# Fitting a nanobody to the helices of an HPt domain

The site poses a problem of mixed chemistry. Its helices place leucine, valine, isoleucine and aromatic side chains beside glutamines and glutamates, so a binder has to cover nonpolar surface without stranding polar groups that would otherwise bond to water. The target is an HPt domain-containing protein from Gammaproteobacteria, possibly one domain of it, and the binder is a nanobody (VHH). All structures and binding effects here are computed predictions, with no experimental measurement behind them.

Target sequence: MANSAVTPTLDIQMLAHLEKTVGHEIIQFVIQQFLEYAPQQLQALQNSLKNSDLETLSQQAHQFKGESLQIGANQLGSLCDQLENFAEAGQLEAASAHLVKLEPEILRLKAALSQVNNDD

Starting nanobody: QVQLQESGGGLVQAGGSLRLSCAASGTLTVFNVVGWYRQAPGKERELVAGIARLGKANYADSVKGRFTISRDNAKNTVYLQMNSLKPEDTAVYYCAVRNLLRDLGPNEADYWGQGTQVTVSS

Here is the predicted structure of the unmutated complex.
């Protein structure tokens, strides 16, 4: 049994369902687009935080959350949700502390997604 | 919600060039492809070119080597450079956005612009 106390990095069942819907080649392309764009998403969040622009930070976190959830990246989505909530609540220090968690999770997600592609 | 505004259409002589622009308002995701479609009088609408967020492009065979699609993500704008134009390229050109994660038909899209007329005289 998977540990239910921890949000999984990747919902493999959801990704398999998406592949059935749109095909293997499209899912591979989607994964590649997401992973290649993720550093720009992270940099945009960092810039908004540096500028204390919490409204823009919230909007960017909301978008990254939605994109993460659409491919089953549930832990990254959860971190983005928490970041969005801190930004909307005006909690700059909490947002800053939470933002540092994103890069390690992106790396874990990249590893998980690479394993799915190789097992195809 | 995405809104699309085309510009750059007009009348040009065969062999000439035009550059179409599609300005998007609203948020595009990494899963969106922006495409140019065209519909000539009496014909069905067809895909001309598409471009993903990170720049990968695809083209209809009839325009390969003559048309180039590109995008400027900072301006949320997609361009279609049309060179070596022929009378057969005469059509209304539409900008459209589709989400790759949706199971859409080949000439379907989630959002459409209102179109811009391109007329190529012989």
């Amino acid at each position: 049994m998977a540990n239910s106390a921890v949000t999984p990095t990747l919902d493999i069942q959801m990704l398999a369902h998406l592949e059935k819907t749109v095909g293997h080649e499209i899912i591979q392309f989607v994964i590649q687009q997401f992973l290649e764009y993720a550093p720009q998403q992270l940099q945009a969040l960092q810039n908004s935080l540096k500028n204390s622009d919490l409204e823009t930070l919230s909007q960017q976190a909301h978008q990254f959350k939605g994109e993460s959830l659409q491919i089953g990246a549930n832990q990254l989505g959860s971190l983005c949700d928490q970041l969005e909530n801190f930004a909307e609540a005006g909690q700059l220090e909490a947002a800053s502390a939470h933002l540092v968690k994103l890069e390690p999770e992106i790396l874990r997600l990249k590893a998980a997604l690479s394993q799915v592609n190789n097992d195809d | 919600q995405v809104q699309l505004q085309e510009s750059g259409g007009g009348l040009v002589q065969a062999g000439g060039s035009l550059r179409l622009s599609c300005a998007a308002s609203g948020t595009l995701t990494v899963f969106n492809v922006v495409g140019w479609y065209r519909q000539a009088p009496g014909k069905e609408r067809e895909l001309v070119a598409g471009i993903a967020r990170l720049g990968k492009a695809n083209y209809a065979d009839s325009v390969k080597g003559r048309f180039t699609i590109s995008r400027d993500n900072a301006k949320n704008t997609v361009y279609l450079q049309m060179n070596s134009l022929k009378p057969e390229d005469t059509a209304v050109y539409y900008c459209a956005v589709r989400n790759l994660l949706r199971d859409l038909g080949p000439n379907e899209a989630d959002y459409w612009g209102q179109g811009t007329q391109v007329t190529v005289s012989s």

Numbering runs sequentially along each chain and follows no antibody scheme. Every change is in the nanobody, and each trial is compared with the parent, the best design up to that point.

## Trial 1: T29S

T29, in CDR1, rests against target E67. With serine here, predicted affinity increases, and the variant becomes the parent. S29 only grazes target Q63, E67 and Q70, so the contacts do not explain the gain. Losing a methyl group while keeping the hydroxyl may let the loop settle more comfortably.

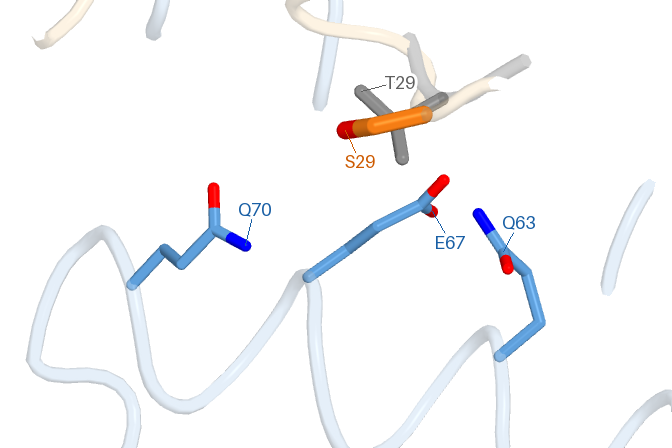
T29S near target Q63, E67 and Q70, with the old side chain gray, the new one orange and target residues blue. The close-ups each come from a single predicted structure, whose polar contacts are dashed; the description keeps to bonds found in a majority of the models.

## Trial 2: V30A

The nanobody's V30, in CDR1, lies against target Q33, Y37 and E67, and its backbone hydrogen-bonds to E67. The alanine variant is expected to be a much weaker binder and is dropped. A30 hardly reaches those residues, and the hydrogen bond is gone. A lone methyl group is probably too small to seat the loop.

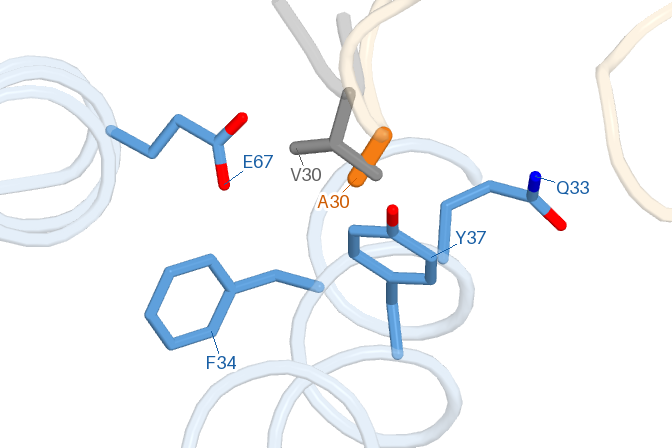
V30A with target Q33, F34, Y37 and E67.

## Trial 3: V30I + D103P

The nanobody's V30 again starts against target Q33, Y37 and E67, while D103 in CDR3 touches target T21. Predicted affinity increases, and both changes carry forward. I30 keeps valine's contacts, including the backbone hydrogen bond, and P103 still meets T21. Isoleucine may fill the space better, and proline may stiffen CDR3 while removing a charge, but their contributions cannot be separated.

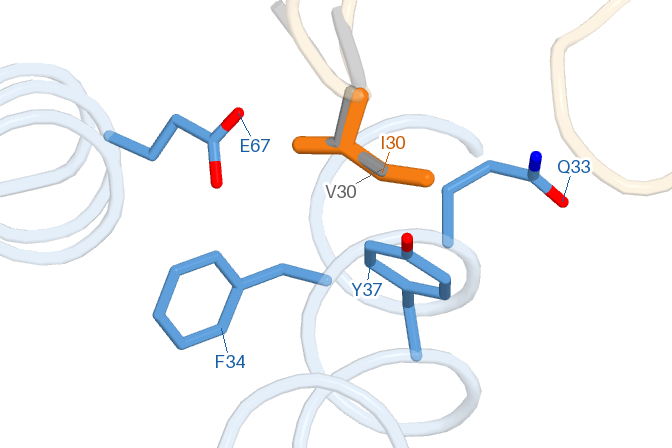
V30I with target Q33, F34, Y37 and E67.

## Trial 4: I30S + A52V

I30 nestles against target Q33, Y37 and E67, and A52 in CDR2 touches target F29. The pair brings a large decrease in predicted affinity, so the parent stays. The variant cannot be placed reliably on the target. Serine gives up nonpolar bulk and valine could crowd F29, though this trial cannot apportion the loss.

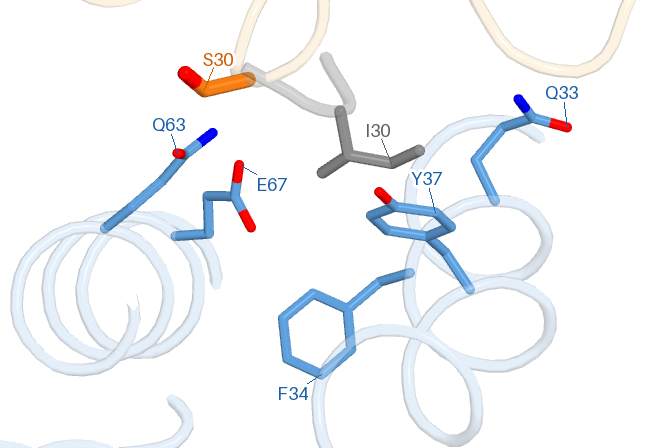
I30S laid onto the parent's pose, with target Q33, F34, Y37, Q63 and E67.

## Trial 5: P103W

P103 sits against target T21. Tryptophan is expected to make a weaker binder, and proline is kept. W103 finds no lasting contact with the target, although the nanobody's L100 now reaches target I26. The large ring apparently adds no useful packing, and any backbone restraint from proline is lost.

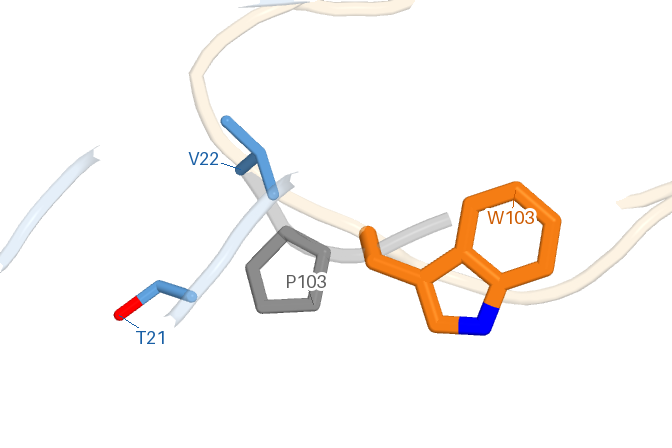
P103W with target T21 and V22.

## Trial 6: L100Y + L104Y

In CDR3, L100 covers target F29 and V30, while L104 has no persistent target contact. Predicted affinity decreases sharply, and neither change is kept. Y100 retains leucine's partners and adds target I26, Y104 remains unengaged, and the nanobody's L54 loses target Y37. The added bulk may disturb the fit elsewhere, but neither tyrosine is tested alone.

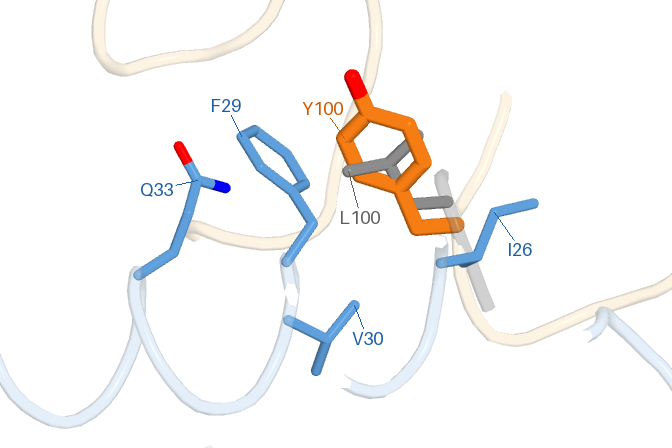
L100Y with target I26, F29, V30 and Q33.

## Trial 7: I30W + F31V

I30 meets target Q33, Y37 and E67, and its CDR1 neighbor F31 lies among target V30, F34, E67, Q70 and I71. This variant is expected to be a far weaker binder, leaving the parent in place. Its modelled position is too uncertain to give contacts. Tryptophan may overfill one space, valine may underfill the next, or both.

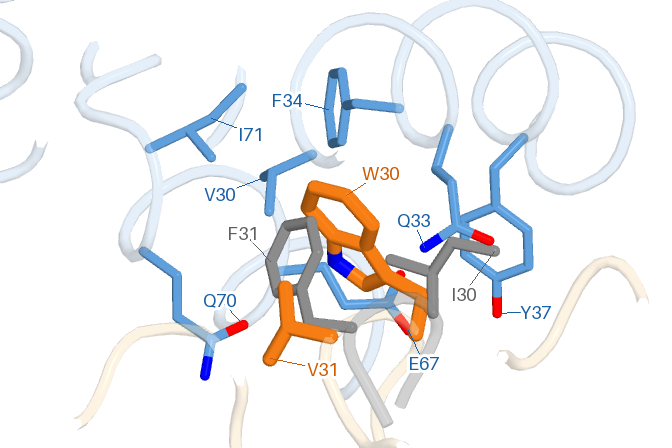
I30W + F31V with target V30, Q33, F34, Y37, E67, Q70 and I71.

## Trial 8: L28K

L28, in CDR1, hydrogen-bonds to target Q63 through its backbone. Lysine causes a steep decrease in predicted affinity and is discarded. No dependable binding pose emerges. Lysine could offer the same backbone bond, so the contacts leave the loss unexplained; the leucine side chain may help support the loop's shape.

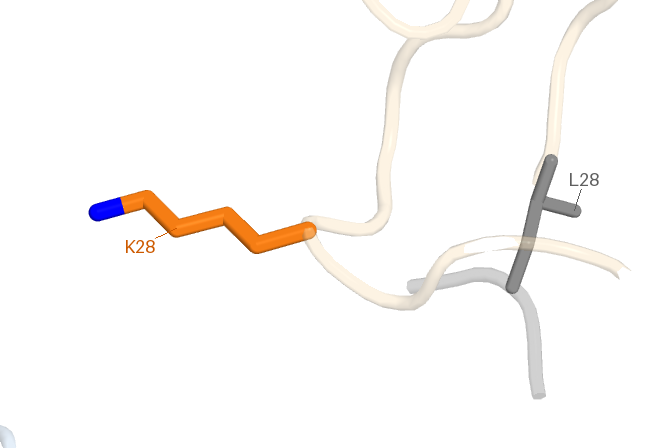
L28K laid onto the parent's pose, with no target residue close enough to be drawn.

## Trial 9: I30S

I30 contacts target Q33, Y37 and E67, with its backbone bonded to E67. Serine alone is expected to give a much weaker binder, so isoleucine remains. S30 keeps the backbone bond and adds a side-chain hydrogen bond to E67, but the packing disappears and the pose shifts. The polar bond seems a poor substitute for nonpolar bulk. This change could account for the loss in trial 4, leaving the effect of A52V unknown.

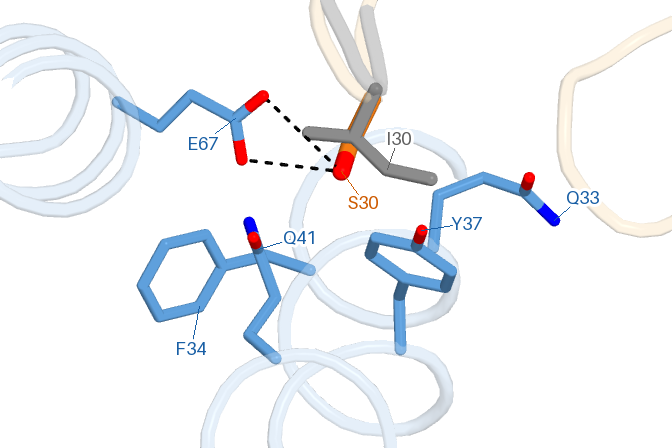
I30S with target Q33, F34, Y37, Q41 and E67.

## Trial 10: I30L + L101N

I30 rests on target Q33, Y37 and E67, and L101 in CDR3 lies against target V30 and Q70. Predicted affinity decreases greatly, and the parent is retained. The model settles on no trustworthy arrangement. Leucine branches farther from the backbone than isoleucine, and asparagine brings a polar amide to a partly nonpolar spot; either could be responsible.

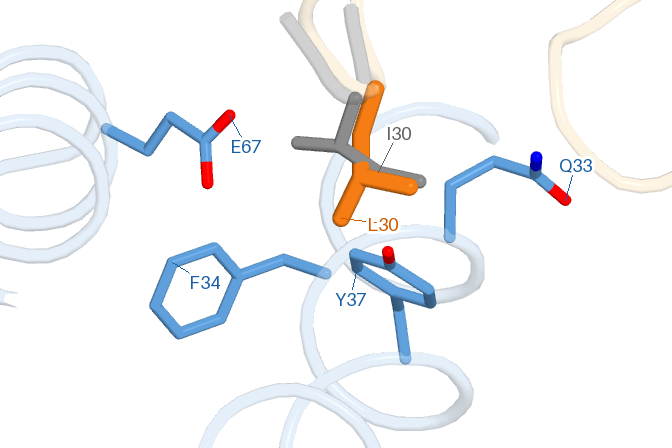
I30L laid onto the parent's pose, with target Q33, F34, Y37 and E67.

## Trial 11: K56I + L101I

K56 in CDR2 leans on target F29, and L101 touches target V30 and Q70. The double variant is expected to be a weaker binder and is set aside. Both isoleucines keep the same partners, so the contacts give no explanation. Branching near the backbone may fit less well at one or both positions.

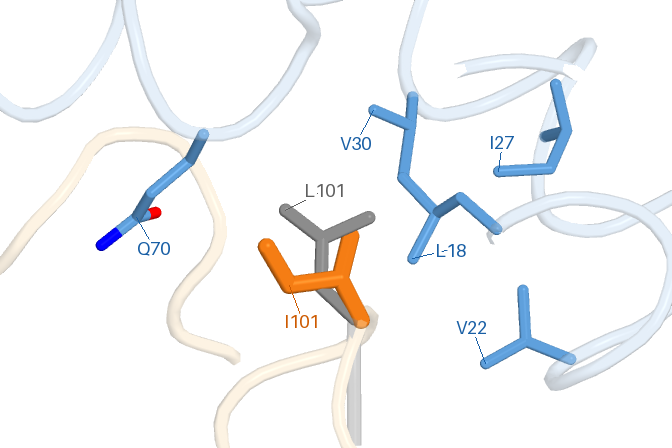
L101I with target L18, V22, I27, V30 and Q70.

## Trial 12: S29G + L54I

In this parent S29 rests against target E67, while L54 in CDR2 spans target Q33, E36 and Y37. Predicted affinity decreases, and the parent stands. I54 keeps leucine's partners, but G29 only brushes target Q63 and E67. The backbone hydrogen bonds from L28 to target Q63 and from I30 to target E67 are lost. Glycine may loosen CDR1, although a contribution from L54I cannot be excluded.

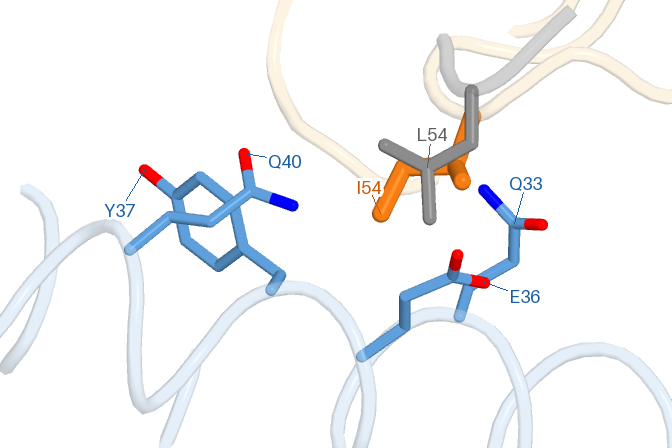
L54I with target Q33, E36, Y37 and Q40.

## Trial 13: T27K + I30N

T27 in CDR1 makes only glancing contact with target Q63, while I30 sits against target Q33, Y37 and E67. A large decrease in predicted affinity follows, and both changes are dropped. The complex has no reliable geometry. A polar residue at position 30 plausibly costs packing, as serine does, but the role of K27 is unresolved.

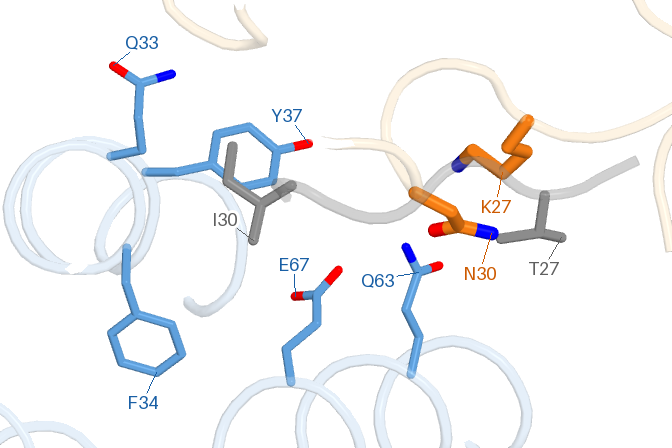
T27K + I30N laid onto the parent's pose, with target Q33, F34, Y37, Q63 and E67.

## Trial 14: R53L

R53, in CDR2, hydrogen-bonds to target Y37. The leucine variant is expected to be a stronger binder and becomes the parent. L53 replaces that bond with packing against the tyrosine. A compact nonpolar side chain may suit the ring better than a flexible, charged one that is costly to strip of water.

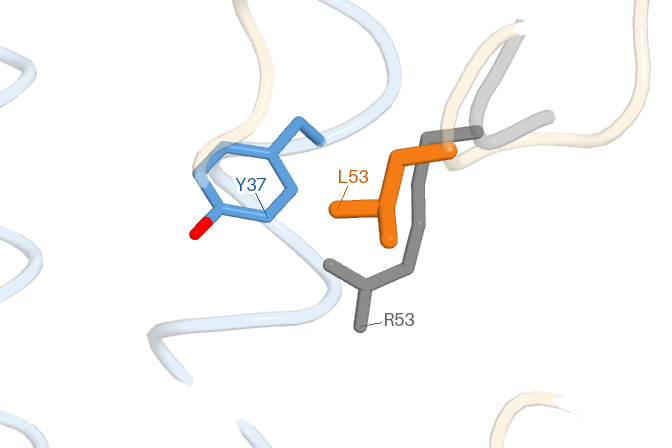
R53L with target Y37.

## Trial 15: L101A

L101 lies against target V30 and Q70. With alanine, predicted affinity decreases sharply, so leucine stays. The variant has no well-defined position on the target. Shortening the side chain probably leaves a gap beside target V30, which suggests that leucine helps anchor CDR3.

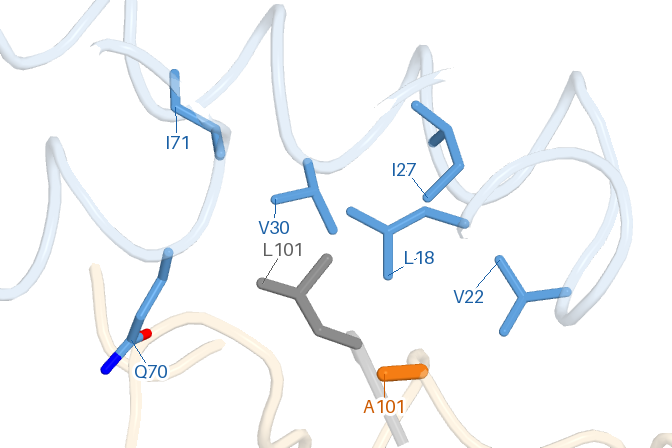
L101A with target L18, V22, I27, V30, Q70 and I71.

## The best design

The best design comes from trial 14 and carries T29S + V30I + R53L + D103P. It is expected to be a much stronger binder than the starting nanobody, and its interface is predicted with confidence.

Final sequence: QVQLQESGGGLVQAGGSLRLSCAASGTLSIFNVVGWYRQAPGKERELVAGIALLGKANYADSVKGRFTISRDNAKNTVYLQMNSLKPEDTAVYYCAVRNLLRPLGPNEADYWGQGTQVTVSS

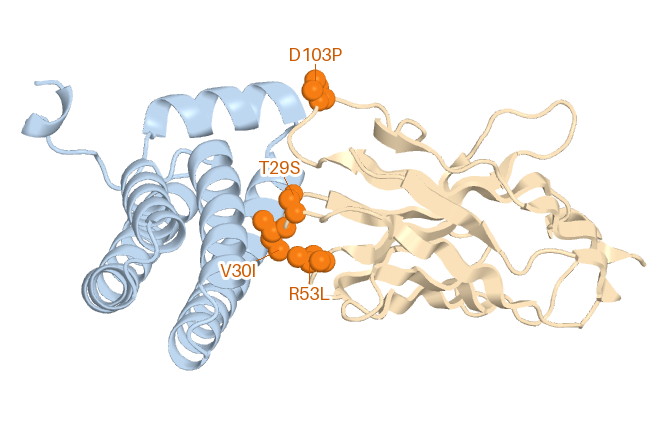
The final complex, with the target pale blue, the nanobody pale orange and side chains that differ from the start as orange spheres.

## What this target wants

The predictions favor close-fitting nonpolar side chains, supported by CDR1 backbone hydrogen bonds to target Q63 and E67. In CDR1 they favor leucine at 28, a small serine at 29, and isoleucine or valine at 30, against target Q33, Y37 and E67. F31 reaches target V30, F34 and I71, and an aromatic ring seems suited there, though it is never changed alone.

In CDR2, leucine is preferred to arginine at 53, where it joins L54 against target Y37, while A52 and K56 meet target F29. In CDR3, the predictions favor keeping L100 and L101 over the nonpolar patch around target V30, with proline rather than tryptophan at 103 beside target T21.

They argue against small or polar residues at nanobody position 30, alanine at 101 and lysine at 28. Every variant that introduces a large aromatic residue also has lower predicted affinity. Here, well-matched shape appears to count for more than added bulk or an extra side-chain hydrogen bond.